The target was a nitroreductase from Chloroflexota.

Target sequence: MHKREDAYILTQQSRWWQRLVKRIGATDGGAWLFSHTIHRIDTPILRLTQGRYSLTELLSGLPVVTLTAIGAKSGQPRAVPLVALPNGNGMVLIASSFGRSRHPAWYYNLRANPQAMLTFDGQTRLYIAREAEGAEREKYWQLAIERYIGFAGYQERAGHRRIPVMLLTPV

Starting nanobody, numbered sequentially along its chain: QVQLQESGGGLVQAGGSLRLSCVASGRTYGLNSQVWFRQAPGKERKFVAAILLGSPFYAESVKGRFTISRDNAKNTVHLQMNSLKPEDTAVYYCHSFDSEDLRQYWGKGTQVTVSS

Backbone model:
């Protein structure tokens, strides 16, 4: 099972301009632009198209979904666009924050309430999240950087913060 | 610890309406969510509607036609299904997640059949 899921992640191909965009996005300036583009431009596109289209996904080839989780402090739904890596019938989310020093709010929200919605390809589905640990975390981390080397750069920028890897299983 | 029971299914003509209910019993204090799923014959189970900590969510295929609500009597969730179509034919399941024991609970399902 894991070998087939790993192969699925690895078989996602990028077009030549998507590879270029990913290389630019791995730089410090590109990461800044990437983080603001996904937040400002993709949020309305994803909302209006039910996760069918994303400018970030078009340009980079990295899958983008909308995660809706319940805010740990507010108790209200919080929707955020983010890169999700398919893993069998589930998803792998990397809590990179583009290398910033603190974990993203959605990580804490999932820790507090592990049920969340993912919206992509015109569908909204319920998932339950867990944090990968030890060898499992390292396996999915390595697969993630094979898909997008920018994650390794984000780890360097994050300093001593070990970037969490979240595994989401559909209900 | 928690038991969920659906009711309100049946046969209805296209364009008609049905109201499903899901009653939770047992230790219900830790339940954060109540969710409806449906499963058509030969297909995988799909999300229909949810209340997560009081906020409603809908699958796109039912948005504007279905309304999920929580009864003031607590521990009962309703699914008002209007403008029913034959593709809404399925067994409808109630689901809850208990944040204290981290367990999922399922009802046994109620059949909804929409004739053309």
């Amino acid at each position: 099972m894991h070998k087939r899921e790993d192969a699925y992640i690895l078989t996602q191909q990028s077009r030549w301009w998507q590879r270029l965009v990913k290389r630019i996005g791995a730089t410090d300036g590109g990461a800044w632009l990437f983080s603001h583009t996904i937040h400002r431009i993709d949020t309305p596109i994803l909302r209006l198209t039910q996760g069918r289209y994303s400018l970030t996904e078009l340009l980079s080839g990295l899958p983008v979904v909308t995660l809706t989780a319940i805010g740990a402090k507010s108790g209200q739904p919080r929707a955020v666009p983010l890169v999700a890596l398919p893993n069998g019938n589930g998803m792998v989310l990397i809590a990179s924050s583009f290398g910033r020093s603190r974990h993203p709010a959605w990580y804490y929200n999932l820790r507090a309430n592990p049920q969340a919605m993912l919206t992509f390809d015109g569908q909204t589905r319920l998932y339950i999240a867990r944090e990968a640990e030890g060898a499992e975390r390292e396996k999915y981390w390595q697969l993630a950087i094979e898909r997008y080397i920018g994650f390794a750069g984000y780890q360097e920028r994050a300093g001593h913060r070990r970037i969490p890897v979240m595994l989401l299983t559909p209900v | 610890q928690v038991q969920l029971q659906e009711s309100g299914g049946g046969l209805v003509q296209a364009g008609g309406s049905l109201r499903l209910s899901c009653v939770a019993s047992g230790r219900t204090y830790g339940l954060n969510s109540q969710v409806w799923f449906r499963q058509a014959p030969g297909k995988e189970r799909k999300f229909v509607a949810a209340i997560l900590l009081g906020s409603p969510f809908y699958a796109e295929s039912v948005k504007g036609r279905f309304t999920i609500s929580r009864d003031n009597a607590k521990n009962t969730v309703h699914l008002q299904m209007n403008s029913l179509k034959p593709e809404d034919t399925a067994v409808y399941y109630c689901h809850s997640f208990d944040s204290e024991d981290l367990r999922q609970y399922w009802g046994k399902g109620t059949q909804v059949t929409v004739s053309s």

All structures and binding effects described here were predicted by computation, not measured.

## Trial 1: L102R

Binder residue L102, in CDR3, had no steady contact with the target. With L102R, predicted binding was stronger, and the variant became the incumbent. The arginine lay against target P114 and hydrogen-bonded to the backbone of target A129, probably because its long side chain carries donors that leucine lacks.

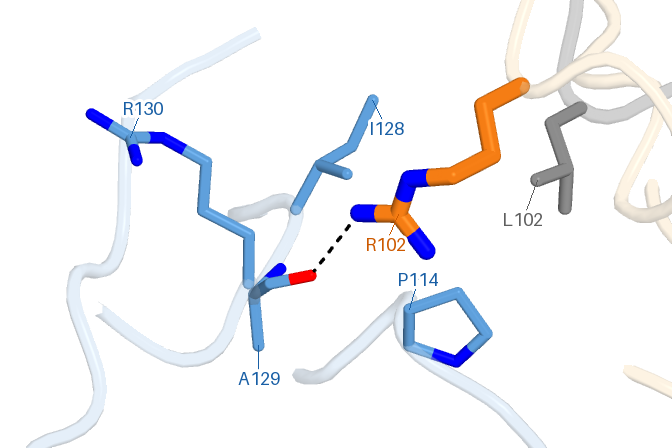
L102R near target P114 and A129, with the old side chain in gray, the new one in orange and target residues in blue. Only one of the repeated predictions is pictured each time, with dashes for its possible hydrogen bonds; the text counts only contacts that most of the models share.

## Trial 2: S55A

In the binder's CDR2, S55 rested on target P77. S55A left predicted binding about the same and was not kept. Alanine made the same contact, suggesting that the hydroxyl added little.

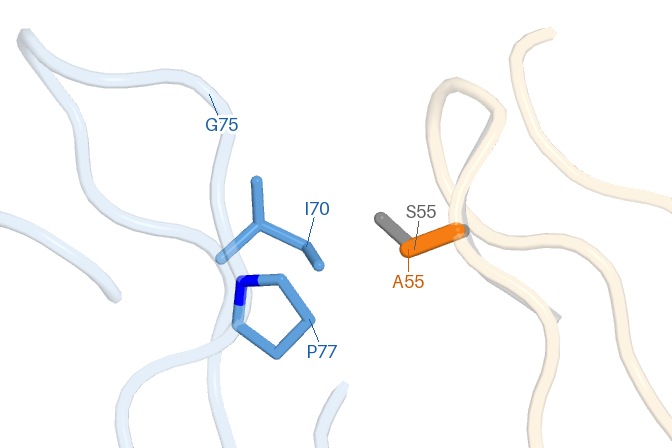
S55A beside target I70, G75 and P77.

## Trial 3: L52Y

L52Y enlarged a CDR2 side chain that touched target I70. The variant was predicted to bind far worse. It could not be placed confidently on the target, perhaps because the rigid ring did not fit the space that leucine occupied.

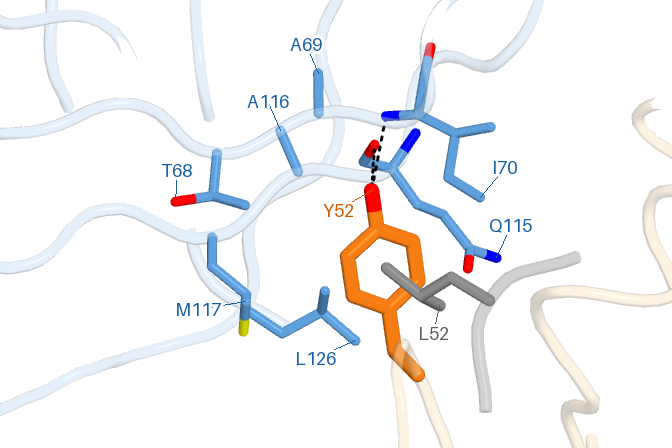
L52Y with target I70, Q115, M117 and L126.

## Trial 4: F97L

The ring of binder F97, in CDR3, lay across target P114, Q115 and I128. Predicted binding was weaker with F97L. Leucine retained Q115 and I128 but lost P114, suggesting that a broad ring covered this patch better.

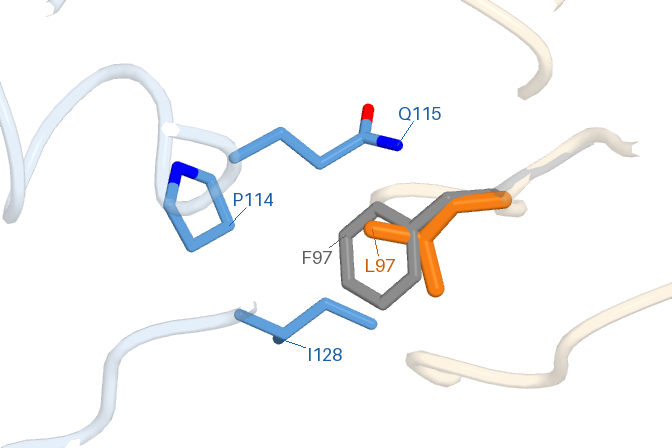
F97L with target P114, Q115 and I128.

## Trial 5: L52D

L52D put a negative charge where the binder's leucine met target I70. By the model, this design was far less likely to bind. No reliable complex emerged; the likely cost was taking a carboxylate out of water and setting it against a nonpolar side chain.

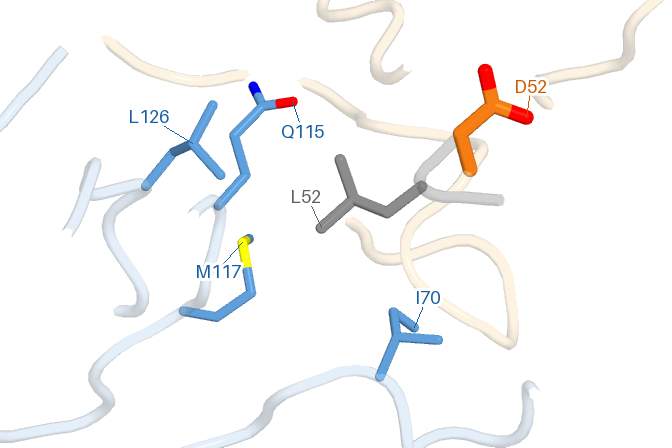
L52D laid onto the incumbent's pose, near target I70, M117 and L126.

## Trial 6: S33T/F97V

Binder S33, in CDR1, hydrogen-bonded to target Q115, which binder F97 also touched along with target P114 and I128. S33T/F97V made predicted binding far weaker and left the pose uncertain. Valine may have been too short to replace the ring, or threonine's methyl may have disturbed the hydrogen bond; neither mutation was tested alone.

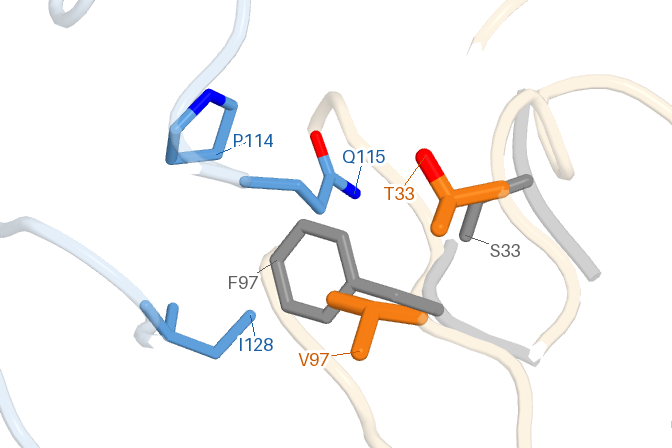
S33T/F97V around target P114, Q115 and I128.

## Trial 7: F57Y/F97W

F57Y/F97W enlarged two binder rings: F57 in CDR2, which in the incumbent touched target T68, I70, P77 and M117, and F97, over target P114, Q115 and I128. The pair was predicted to bind far worse. No dependable arrangement was found, and crowding at either site could have been responsible.

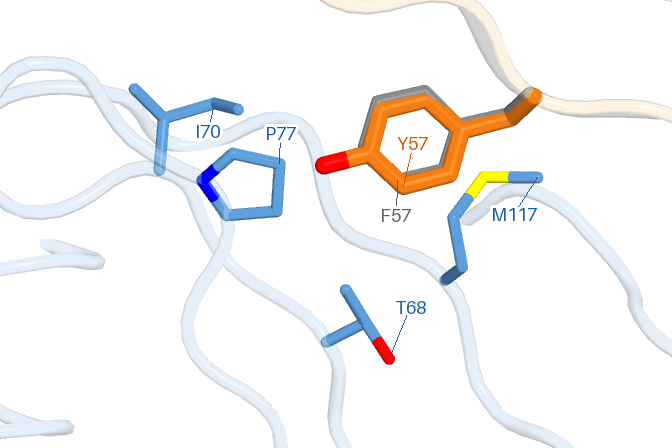
F57Y laid onto the incumbent's pose, among target T68, I70, P77 and M117.

## Trial 8: S55K/F57Y

Binder S55 and F57 shared target P77, with F57 also reaching T68, I70 and M117. With S55K/F57Y, the model found binding far less likely and gave no trustworthy pose. The recurrence of F57Y suggested that a hydroxyl suited this largely nonpolar patch poorly, although the long, charged lysine could also have contributed.

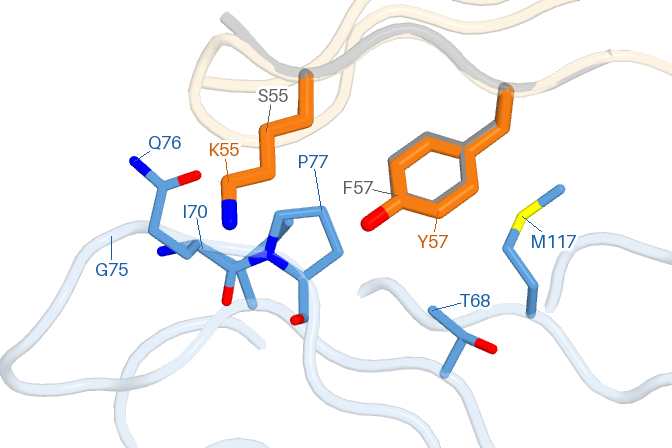
S55K/F57Y superimposed on the incumbent's pose, with target T68, I70, P77 and M117.

## Trial 9: F97Y

F97Y added a hydroxyl to the CDR3 ring covering target P114, Q115 and I128. Predicted binding was essentially unchanged, so the incumbent stayed. Tyrosine preserved these contacts, although binder R102 no longer leaned on P114. The site apparently accepted the hydroxyl without net benefit.

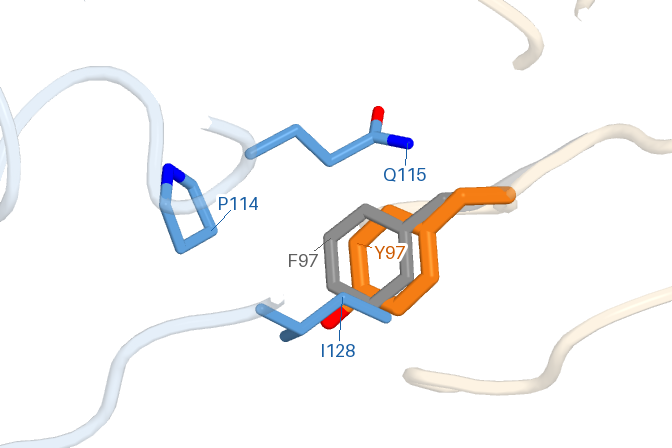
F97Y beside target P114, Q115 and I128.

## Trial 10: F97L/R102K

F97L/R102K altered two CDR3 residues that touched target P114. F97 also met target Q115 and I128, while R102 bonded to the target's A129 backbone. The variant was predicted to bind worse. Leucine again missed P114, and lysine made no lasting contact, possibly for want of arginine's flat guanidinium group. Since F97L alone was also unfavorable, the share due to R102K was unclear.

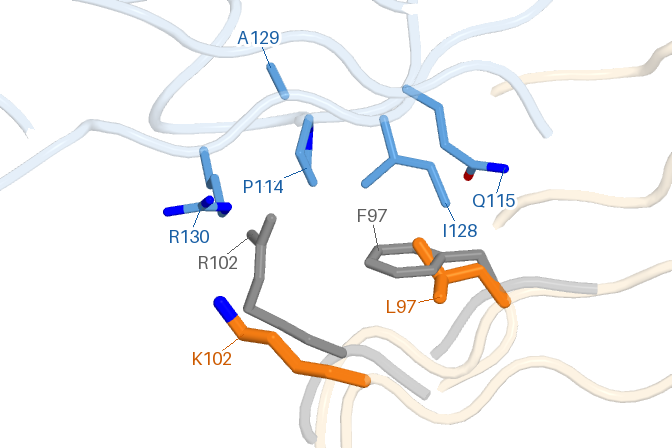
F97L/R102K with target P114, Q115, I128 and A129.

## Trial 11: F57S

F57S removed the CDR2 ring that spanned target T68, I70, P77 and M117. Predicted binding was far weaker, and the binder had no well-defined position. A small polar residue probably could not replace the ring's nonpolar surface.

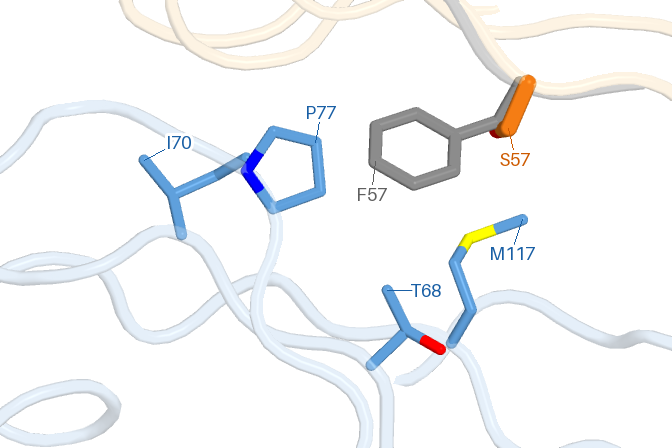
F57S laid onto the incumbent's pose, facing target T68, I70, P77 and M117.

## Trial 12: L52S/R102N

L52S/R102N shortened both the binder leucine on target I70 and the arginine that reached target P114 and A129. The model rated the variant far less likely to bind and could not settle its placement. Lost hydrophobic packing at position 52 would agree with the earlier mutations there, but R102N may have added to the effect.

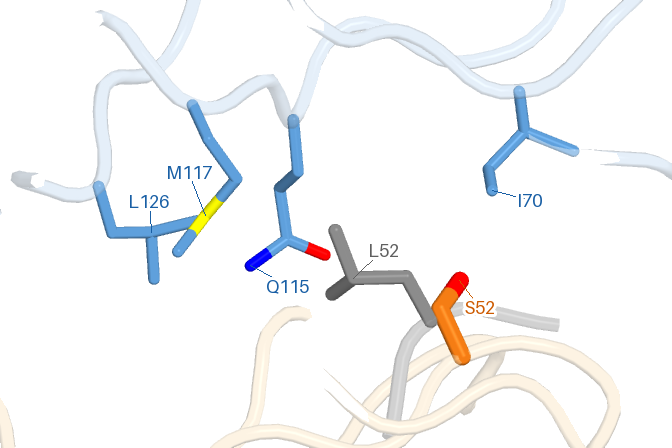
L52S superimposed on the incumbent's pose, near target I70, M117 and L126.

## Trial 13: F97D

F97D exchanged the binder's ring on target P114, Q115 and I128 for a short acidic side chain. Far weaker predicted binding followed, without a credible complex. Aspartate probably gave up the ring's packing while bringing charge close to nonpolar groups.

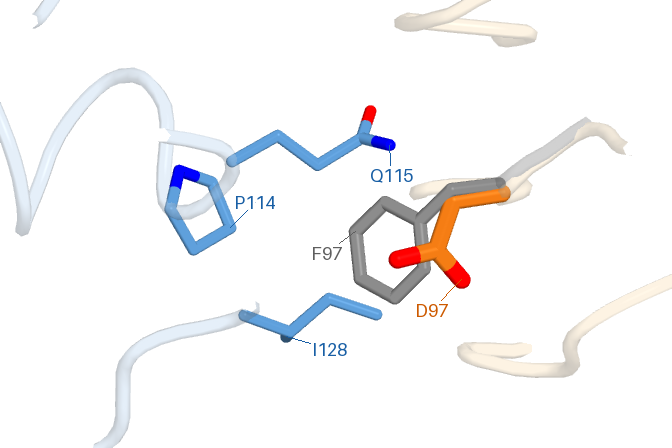
F97D laid onto the incumbent's pose, with target P114, Q115 and I128.

## Trial 14: F97Y/S99N

In CDR3, F97 contacted target P114, Q115 and I128, whereas S99 had no consistent partner. F97Y/S99N was predicted to bind better and became the incumbent, retaining L102R. Y97 held Q115 and I128, and N99 took over the packing against P114 from binder residues 97 and 102. Because F97Y alone had been neutral, the gain probably came from asparagine's longer reach, at least alongside tyrosine.

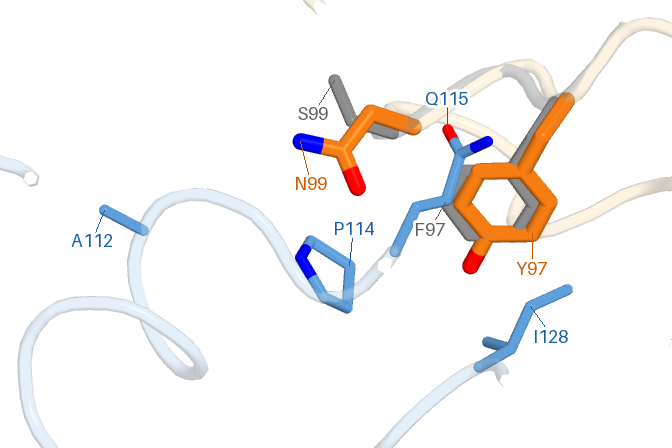
F97Y/S99N with target A112, P114, Q115 and I128.

## Trial 15: S33Q/Y97M

Binder S33 formed a hydrogen bond with target Q115, and Y97 sat against target Q115 and I128. After S33Q/Y97M, predicted binding was far weaker, with no reliable pose. Glutamine may have been too long for serine's bond, or flexible methionine a poor substitute for a ring; the trial did not separate these possibilities.

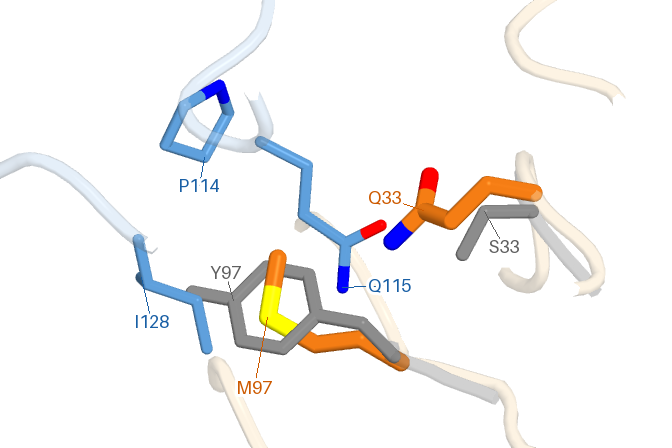
S33Q/Y97M near target P114, Q115 and I128.

## Trial 16: F57W/Q104L

F57W/Q104L changed the CDR2 ring on target T68, I70, P77 and M117, and a CDR3 glutamine on target I128. This design was far less likely to bind, by the model, and its contacts could not be assigned with confidence. The larger indole may have fitted poorly, though a cost from Q104L could not be excluded.

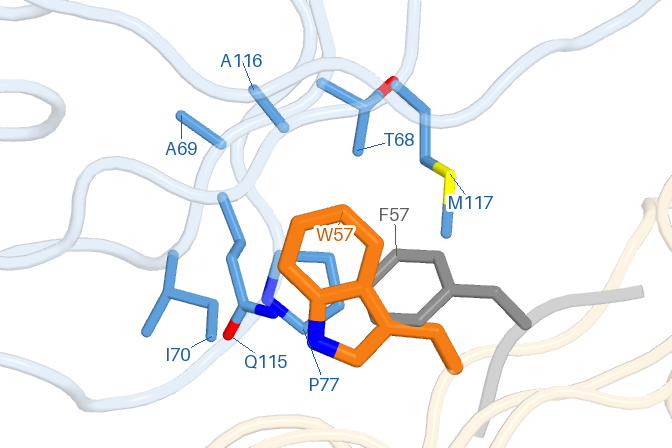
F57W among target T68, I70, P77 and M117.

## Trial 17: L53V

Binder L53, in CDR2, touched target I70 and N113. L53V gave stronger predicted binding and was kept. Valine retained I70 and lost N113, while neighboring binder L52 gained target L126. The shorter side chain may have let the loop settle closer, although the contacts alone did not establish this.

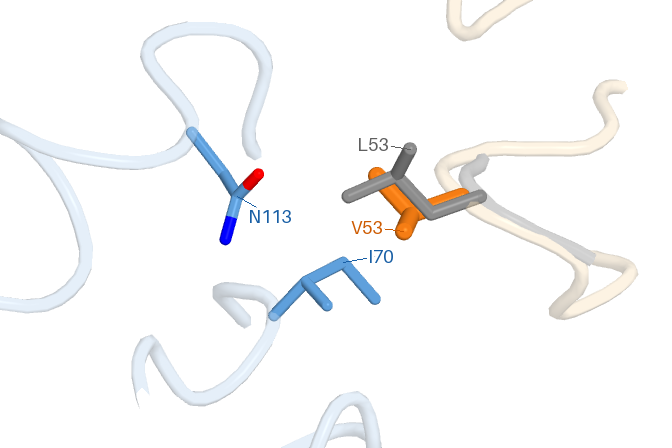
L53V beside target I70 and N113.

## Final design and interface preferences

The best design carried L53V/F97Y/S99N/L102R. It was predicted to bind far better than the starting nanobody, with moderate confidence in the modelled interface.

Final sequence: QVQLQESGGGLVQAGGSLRLSCVASGRTYGLNSQVWFRQAPGKERKFVAAILVGSPFYAESVKGRFTISRDNAKNTVHLQMNSLKPEDTAVYYCHSYDNEDRRQYWGKGTQVTVSS

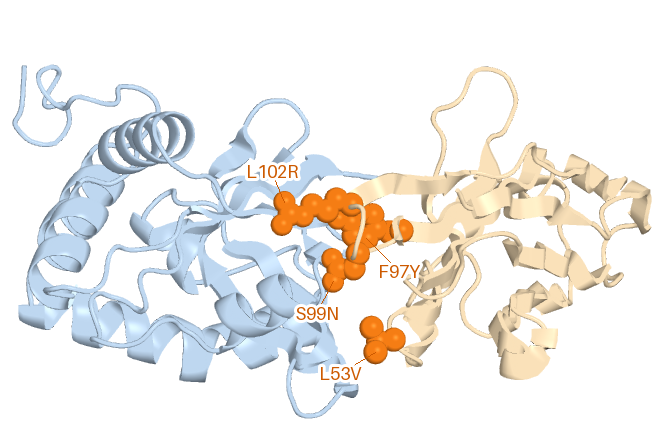
The final complex, with the target in pale blue, the binder in pale orange and the L53V/F97Y/S99N/L102R side chains as orange spheres.

The predictions favored closely fitted nonpolar CDR2 residues: F57 on target T68, I70, P77 and M117, L52 on target I70, Q115 and L126, and valine over leucine at position 53, against I70. Serine or alanine served at binder position 55.

In CDR3, they favored phenylalanine or tyrosine at position 97, over target P114, Q115 and I128, and asparagine at 99, which in the final complex touched P114 and hydrogen-bonded to the target's A112 backbone. Arginine at 102 helped when introduced but had no steady contact in the final design.

Binder S33 kept its hydrogen bond to target Q115, and binder Q104 its contact with target I128; neither was varied alone. The remaining contacts went untested: binder V35, F37, H95 and W106 around target L126 and V171, binder F47 on target M117, and binder E60 on target Q50.

The predictions argued against aspartate or tyrosine at binder position 52, serine at 57, and leucine or aspartate at 97. Serine at 52, larger rings at 57 and replacements for S33 also looked unfavorable, but that evidence came only from paired mutations.